# Mutating a minibinder against a Veillonellaceae DNA-binding response regulator

Target sequence: MRNCVLIIEHDPSVSRFMQLKLEEAGFTSMIDNTGDSAVDLAGQRQADVVILDPDEPMKNGHEILGKIREISPIPVIYLSSDNSVDAKVKALNAGADDYLTKPYATRELVARIHAALRRHEEPKIIVDPAFTIGDLSIYPDRHEVRAGDEAIDLTKKEFDLLLFLAKNKNRVIKREEILEKVWGYGYAGKTNIVDVYIRYLRSKIDEKVGKKYIHTVRGIGYAARD

Starting binder: SKKEERKGLLKVPIKYYKIAKNNLEIVIDILEFLLFQINKKYGLGKEEREKYKNAKNLKEKKKVLIELLKYYAKKYGIDESFLEGIDD

Predicted complex (target, then binder):
Amino acid sequence: MRNCVLIIEHDPSVSRFMQLKLEEAGFTSMIDNTGDSAVDLAGQRQADVVILDPDEPMKNGHEILGKIREISPIPVIYLSSDNSVDAKVKALNAGADDYLTKPYATRELVARIHAALRRHEEPKIIVDPAFTIGDLSIYPDRHEVRAGDEAIDLTKKEFDLLLFLAKNKNRVIKREEILEKVWGYGYAGKTNIVDVYIRYLRSKIDEKVGKKYIHTVRGIGYAARD
Amino acid sequence: SKKEERKGLLKVPIKYYKIAKNNLEIVIDILEFLLFQINKKYGLGKEEREKYKNAKNLKEKKKVLIELLKYYAKKYGIDESFLEGIDD
């Protein structure tokens, strides 16, 4: 499956040109010219890596990274004309995975995208998993889930939901508590988003493995059980 | 105004060209972006596009891109001052 790049860039000509170059390099892409959809797109099964151009006149461009980091560890490559040490250090300390200065070669951007994707999915020396549900192993530091030796690809929100259920294994958790703990205080959406993401988890885990890990308690909520 | 709009169209890429003029890959990407902007606003001829597609190496690609930019700048009345820093 082709990796998807979220391009956050105010200039429609720049973003469209970048989209064409990335498509030639084997990626799909989405464009956000305003930054208004960045958090939602980064938090759903929409993209695998973000290219964030925060430069003026992008409105609140430097705040976008912080908003993404409230809900996702998705790789973020900063793309900016500011080549100062202060700017680079500030972006990396705020959670950017890489910083590329303009002007740049497309081949370098593509290489940095591949490097960021490798680090996100690269296996590490495995110590005991922090949490388990039966034969599922959940590694919070790596944002990785394994069924035996097989890695399971989850979006950030799917992973957070699974981790929260695993942290409370064998406890029935109300939909409202799940919404608050996984989507956060003040989320204006409906609790049915929880049901949607439970369906996504079941499709990727329970149905693929052929075992029931996530249980519905009708009228109340959900539980993860061994 | 139209004059300010035309300056804005090419101003940022030309600034980057001056910074990166000794890096052939960056230069080619910048020249391609300039041509992309001209194509988006005015359109390009098919025969001229084919010449670029047939370029065999980066040096030849650069030459063809500069030729196309000169041709379309003259054809469409785009201020050619950006060309002063683009030659080999």

All structures and binding outcomes here are computed predictions, with no affinity measurements behind them.

## Step 1: Ile30 to Met, Phe33 to Asn

Q: The binder's Phe33 rests against target Ser13, Val14 and Phe17, while its Ile30 grazes target Pro103. How do Asn33 and Met30 compare?

A: The variant is predicted to bind far worse, so the starting design remains the current lead. Asn33 keeps only Phe17, and binder Asp29 loses its salt bridge to target Lys21. A small polar amide probably covers this hydrophobic patch poorly, though Met30 may contribute.

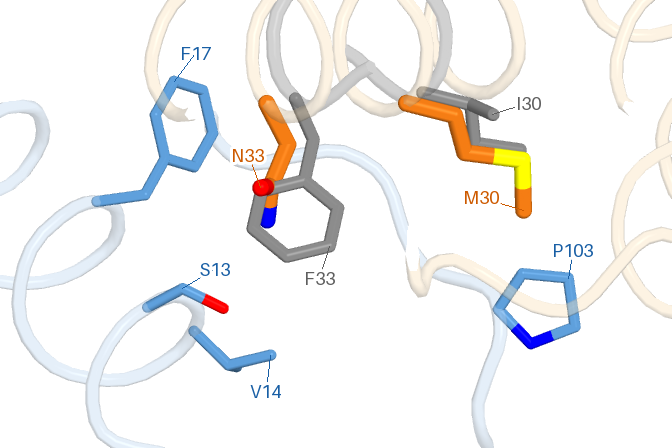
Phe33 to Asn and Ile30 to Met, with old side chains gray, new ones orange, and target Ser13, Val14, Phe17 and Pro103 blue. Only one of the repeated predictions is pictured each time, with dashes for its possible hydrogen bonds; the discussion ignores those that don't recur across predictions.

## Step 2: Tyr16 to Gln, Ile30 to Met, Phe33 to Leu

Q: Binder Tyr16 lies against target Ser81, Lys102 and Pro103. What if it becomes Gln, alongside Met30 and Leu33?

A: Predicted affinity decreases, and the mutations are dropped. Gln16 loses Ser81, and Leu33 misses target Ser13. Either aromatic ring may supply surface that its replacement lacks.

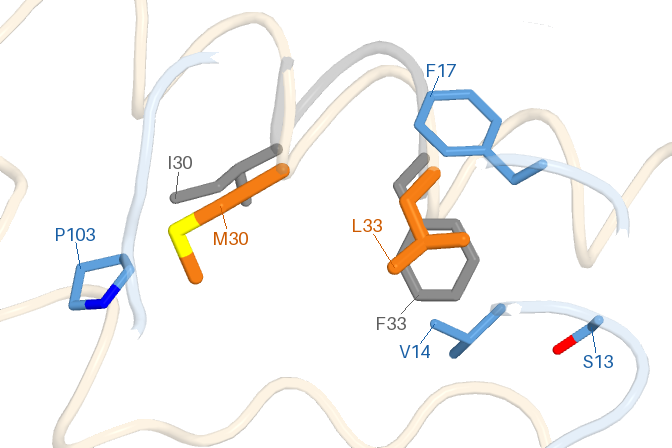
Phe33 to Leu and Ile30 to Met, with target Ser13, Val14, Phe17 and Pro103.

## Step 3: Ile26 to Trp, Asp29 to Trp, Phe36 to Ile

Q: Binder Ile26 touches target Pro103, Tyr104 and Ala105; Asp29 bonds with target Lys21 and Thr106; Phe36 covers target Ser13, Arg16, Phe17 and Leu20. What follows from replacing them together?

A: This is expected to be a much weaker binder and is set aside. It cannot be placed reliably on the target, so crowding by the tryptophans is only a guess.

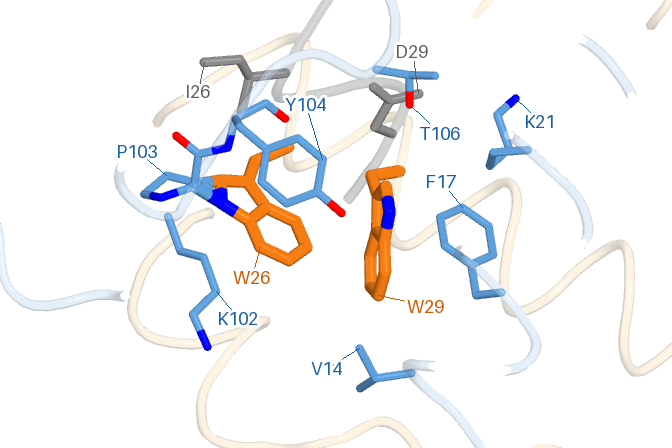
Ile26 to Trp and Asp29 to Trp, with target residues including Lys21, Pro103, Tyr104 and Thr106.

## Step 4: Ile14 to Met, Gln37 to Leu

Q: Neither Ile14 nor Gln37 of the binder makes lasting contact with the target. Do Met and Leu change anything?

A: The pair is expected to enhance affinity, and this design becomes the current lead. Leu37 just brushes target Ser13, and Met14 stays clear, so contacts explain little. Leucine may help support the binding helix.

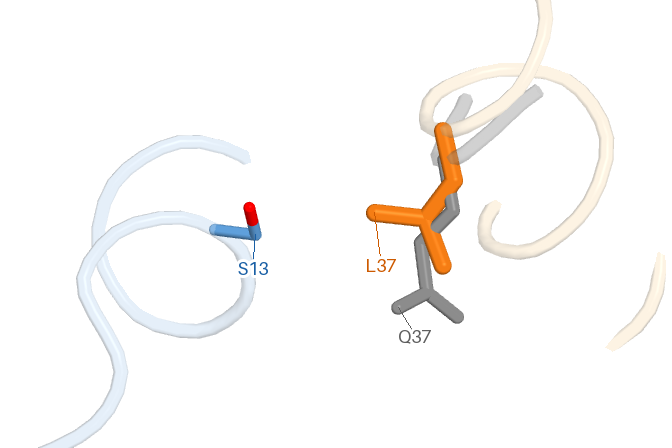
Gln37 to Leu, with target Ser13.

## Step 5: Asn22 to Lys, Glu25 to Asp, Lys61 to Leu

Q: Binder Glu25 forms a salt bridge with target Arg107, while Asn22 and Lys61 lie outside the interface. What happens when the acid shortens and the others change?

A: Predicted affinity is about the same, and the current lead stays. Asp25 still pairs with Arg107, suggesting that charge matters more than length here.

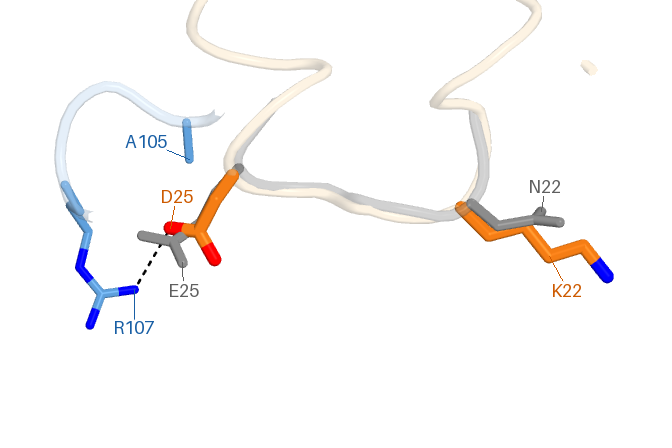
Glu25 to Asp and Asn22 to Lys, with target Ala105 and Arg107.

## Step 6: Glu5 to Lys, Ile26 to Arg

Q: Binder Glu5 skims target Pro57, and Ile26 sits on target Pro103, Tyr104 and Ala105. How does positive charge fare at both positions?

A: Binding is predicted to change little, and neither mutation is kept. Arg26 gives up Pro103 but forms a salt bridge with target Glu108, possibly an even trade.

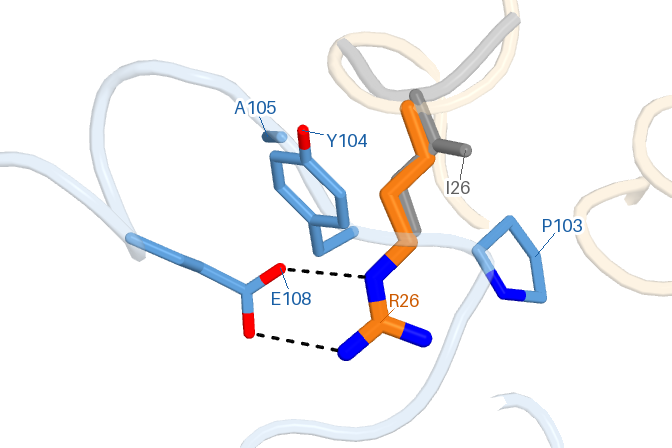
Ile26 to Arg, with target Pro103, Tyr104, Ala105 and Glu108.

## Step 7: Ala20 to Val, Glu25 to Asp, Asp29 to Tyr

Q: Binder Asp29 pairs with target Lys21 and hydrogen-bonds to the backbone and side chain of target Thr106. Binder Ala20 touches target Pro103. What do Tyr29 and Val20 do alongside Asp25?

A: They are predicted to weaken binding greatly and are discarded. Tyr29 meets target Phe17 and Tyr104 instead, and Val20 hardly reaches Pro103. Since Asp25 is tolerated in step 5, the likelier causes are losing Asp29's polar bonds and enlarging position 20.

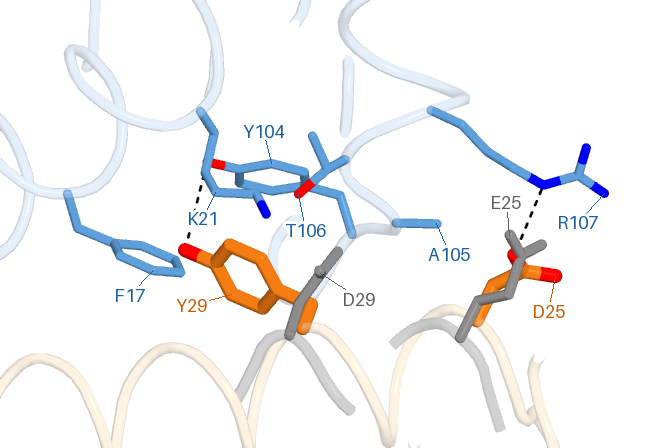
Asp29 to Tyr and Glu25 to Asp, with target residues including Phe17, Lys21, Tyr104, Thr106 and Arg107.

## Step 8: Ala20 to Ile, Phe36 to Tyr

Q: Binder Ala20 adjoins target Pro103, and Phe36 spans target Ser13, Arg16, Phe17 and Leu20. What if both grow?

A: The design is predicted to bind worse, leaving the current lead in place. Tyr36 keeps the same neighbours, while Ile20 loses Pro103. Isoleucine may fit poorly, or the added hydroxyl may be costly to bury.

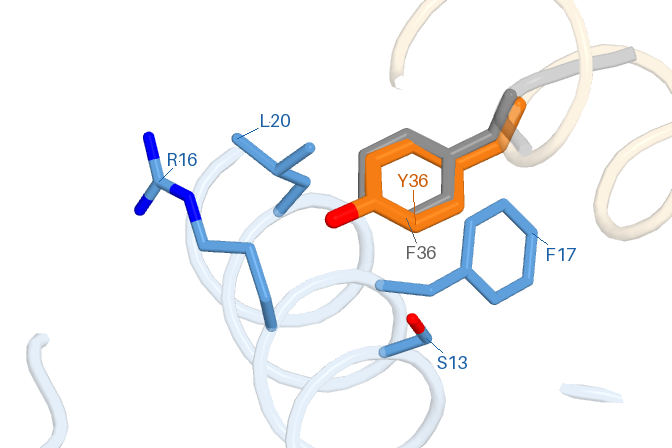
Phe36 to Tyr, with target Ser13, Arg16, Phe17 and Leu20.

## Step 9: Val12 to Phe, Phe36 to Lys, Phe82 to Tyr

Q: Binder Val12 and Phe82 have no regular target partners. What if they change while lysine replaces the Phe36 ring over target Phe17?

A: Predicted affinity decreases sharply, so nothing carries forward. The binder shifts: Lys36 pairs with target Glu24, Phe12 settles on target Ser13 and Phe17, and Phe33 leaves target Ser13 and Val14. The new contacts apparently cannot replace the original aromatic packing.

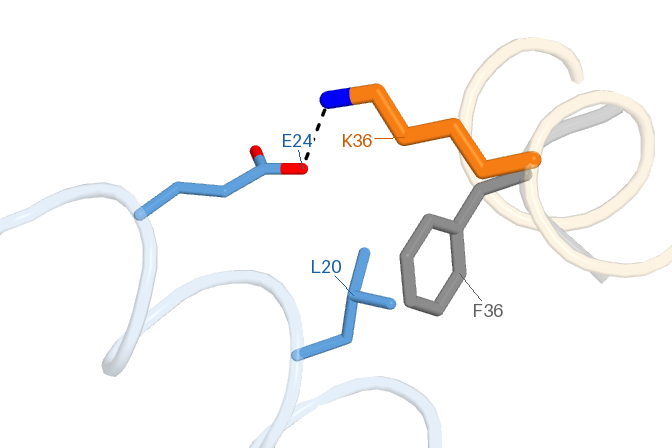
Phe36 to Lys, with target Leu20 and Glu24 and the old binder overlaid on the new pose.

## Step 10: Glu25 to Asp, Leu31 to Ile, Phe36 to Lys

Q: Binder Glu25 pairs with target Arg107, and Leu31 is off the interface. How does Lys36 fare with Asp and Ile at these positions?

A: This set is expected to reduce affinity greatly and is dropped. The binder again shifts, with Lys36 reaching target Glu24, and its Glu32 loses target Phe17 and Lys21. The repeated pattern implicates Lys36 without isolating it.

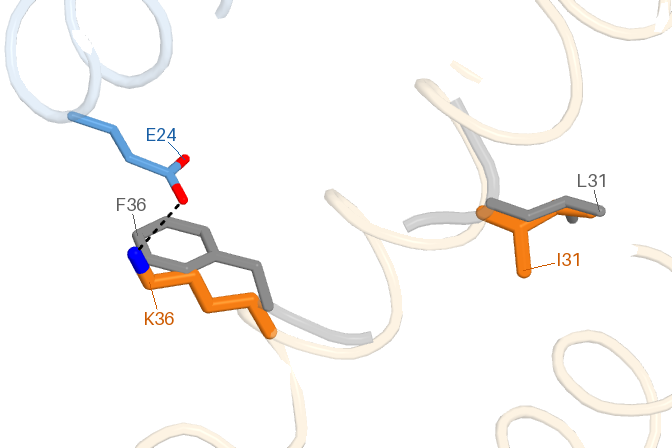
Phe36 to Lys and Leu31 to Ile, with target Glu24 and the old binder overlaid on the new pose.

## Step 11: Ile26 to Ala, Lys40 to Gln

Q: Binder Ile26 contacts target Pro103 through Ala105, and Lys40 hydrogen-bonds to target Ser13. What comes of trimming one and neutralizing the other?

A: Predicted affinity holds roughly level, and the current lead is retained. Ala26 keeps Tyr104 and Ala105, and Gln40 preserves the hydrogen bond. Neither bulk at 26 nor charge at 40 seems essential.

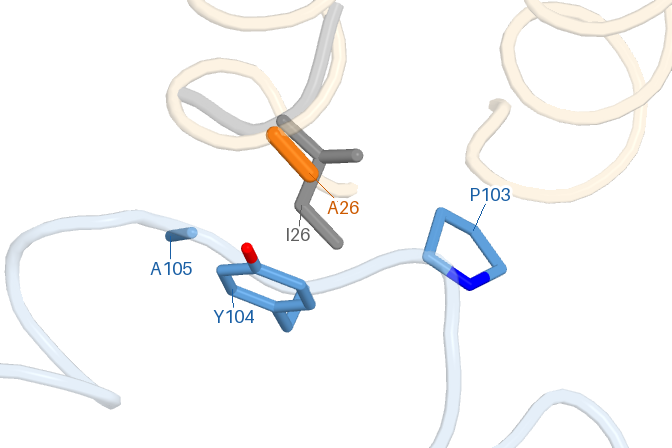
Ile26 to Ala, with target Pro103, Tyr104 and Ala105.

## Step 12: Phe33 to Trp, Phe36 to Trp

Q: Both binder phenylalanines press against target Ser13 and Phe17. How do larger rings compare?

A: A weaker binder is expected, and it is not adopted. Both tryptophans keep Phe17 but lose Ser13, as does binder Lys40 its hydrogen bond. The patch probably selects for shape as well as hydrophobicity.

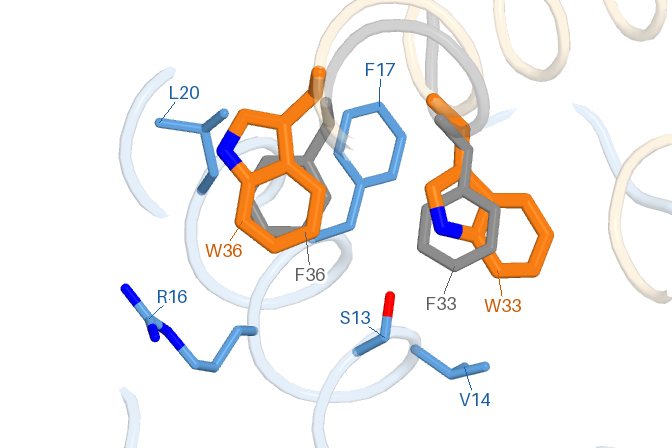
Phe36 to Trp and Phe33 to Trp, with target Ser13, Val14, Arg16, Phe17 and Leu20.

## Step 13: Ile26 to Phe, Glu32 to Trp, Phe36 to Leu

Q: Binder Glu32 leans on target Phe17 and pairs with target Lys21. What if it changes along with Ile26, by target Tyr104, and Phe36, by target Leu20?

A: Binding is predicted to be far worse, and the set is rejected. No dependable arrangement of the complex emerges, so contacts cannot identify the cause.

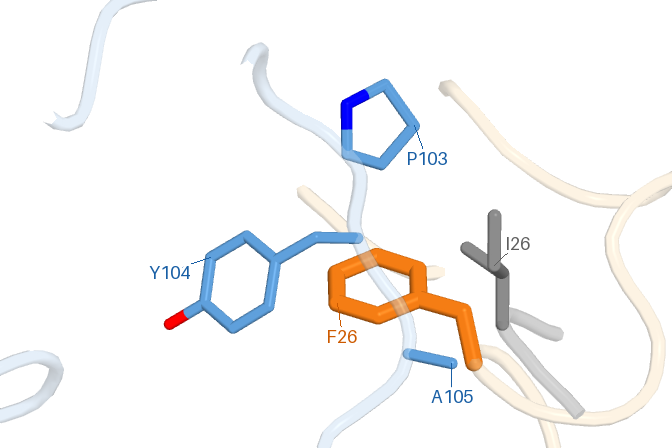
Ile26 to Phe, with target Pro103, Tyr104 and Ala105.

## Step 14: Glu5 to Arg, Ile26 to Tyr

Q: Binder Glu5 lightly touches target Pro57, and Ile26 lies along target Pro103 through Ala105. What do Arg and Tyr bring?

A: They are predicted to weaken binding and are not kept. Tyr26 retains those neighbours and adds a hydrogen bond to target Glu108, while Arg5 has no stable partner. These contacts do not explain the decline.

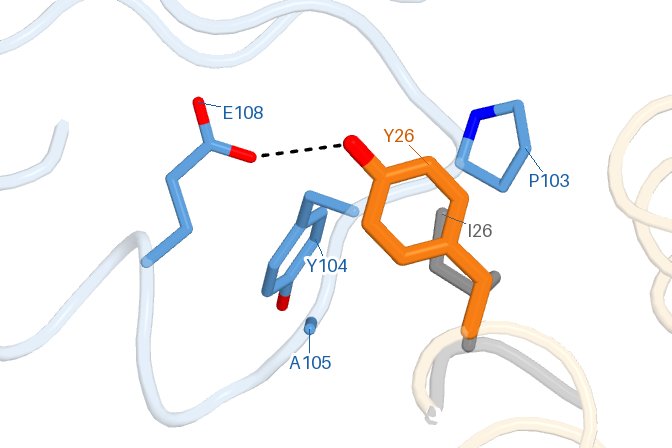
Ile26 to Tyr, with target Pro103, Tyr104, Ala105 and Glu108.

## Step 15: Lys7 to Glu, Pro13 to Gln, Leu68 to Tyr

Q: None of these binder residues consistently touches the target. Does replacing them matter?

A: Predicted affinity increases, making this the current lead. The new side chains also stay off the target, but binder Leu9 now meets target Asp11. Removing a proline may let the first helix settle differently, although no mutation can be credited alone.

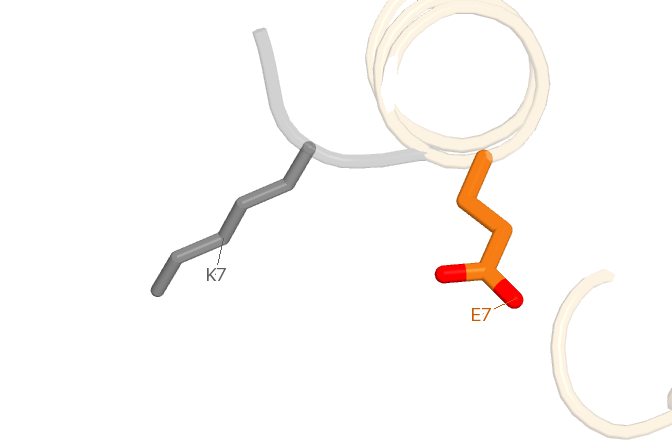
Lys7 to Glu, with the old binder overlaid on the new pose and no target residue close enough to draw.

## Step 16: Glu7 to Lys, Leu44 to Ile, Glu80 to Leu

Q: What happens when binder position 7 reverts and two loop residues change, all without lasting target contacts?

A: The variant is predicted to bind about equally well, so the current lead keeps Glu7. No contacts appear, and the result hints that Glu7 is not the main source of the preceding gain.

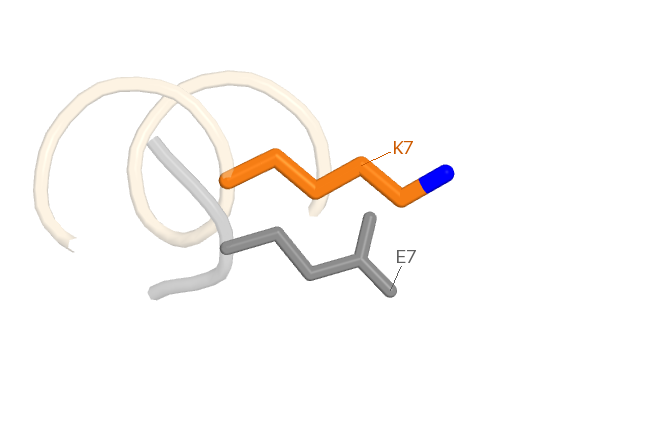
Glu7 to Lys, with no target residue close enough to draw.

## Step 17: Leu9 to His, Glu25 to Leu, Phe33 to Trp

Q: Binder Leu9 touches target Asp11, Glu25 pairs with target Arg107, and Phe33 covers target Ser13, Val14 and Phe17. How do their replacements fare?

A: They are expected to reduce affinity substantially and are discarded. His9 hydrogen-bonds to Asp11 and Trp33 keeps the old neighbours, but Leu25 can only rest against Arg107. The lost salt bridge is a plausible cause, perhaps compounded by tryptophan's bulk.

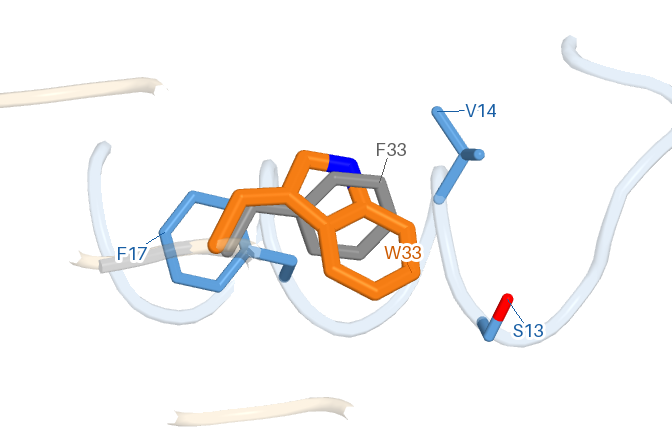
Phe33 to Trp, with target Ser13, Val14 and Phe17.

## Step 18: Ala55 to Ile, Phe82 to Leu

Q: Binder Ala55 and Phe82 occupy loops outside the interface. What is the effect of Ile and Leu there?

A: Predicted affinity is essentially unchanged, probably because neither new residue engages the target. The current lead stands.

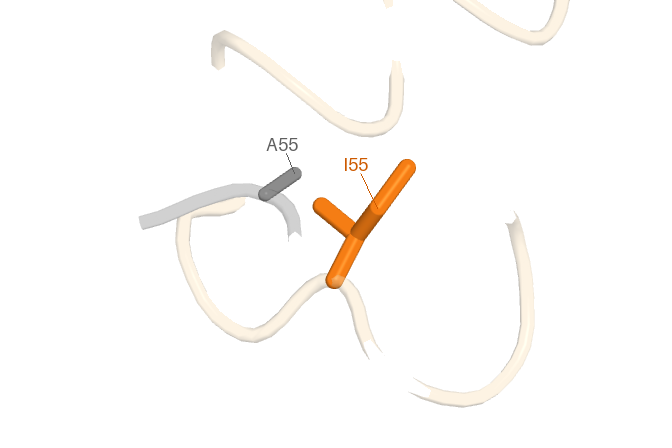
Ala55 to Ile, with no target residue close enough to draw.

## The resulting design

The best design comes from step 15 and is predicted to bind better than the start. It carries Lys7 to Glu, Pro13 to Gln, Ile14 to Met, Gln37 to Leu and Leu68 to Tyr.

Final binder: SKKEEREGLLKVQMKYYKIAKNNLEIVIDILEFLLFLINKKYGLGKEEREKYKNAKNLKEKKKVLIEYLKYYAKKYGIDESFLEGIDD

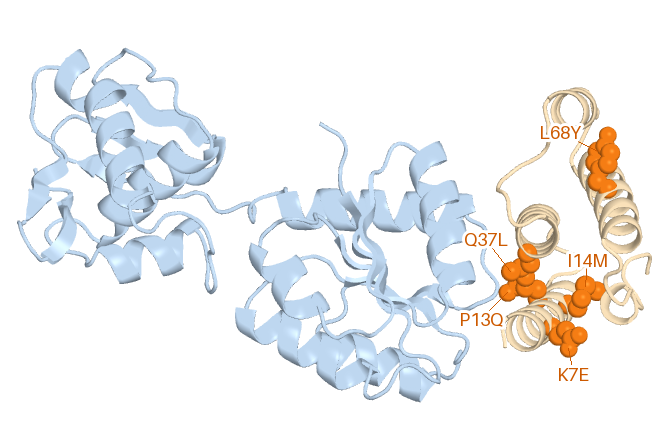
The final complex, with the target pale blue, the binder pale orange and side chains differing from the start as orange spheres.

## What this target wants from a binder

The predictions favor phenylalanine at binder positions 33 and 36, covering the patch around target Phe17. They also favor acids nearby: Glu or Asp at 25 for target Arg107, Asp29 for target Lys21 and Thr106, and Glu32 for Lys21. Binder Tyr16 and Ile19 rest on target Pro103. In the final model, binder Leu9 meets target Asp11, and binder Tyr42, never mutated, covers target Phe17, Leu20 and Lys21 and hydrogen-bonds to target Glu24.

Binder position 26 accepts Ile, Ala or Arg. The predictions disfavor designs with an aromatic there, a larger residue at 20, missing interface acids, or replacements at 33 or 36, although these lessons all rest on combined mutations. Both predicted gains come from leaving the central contacts intact and changing residues around them.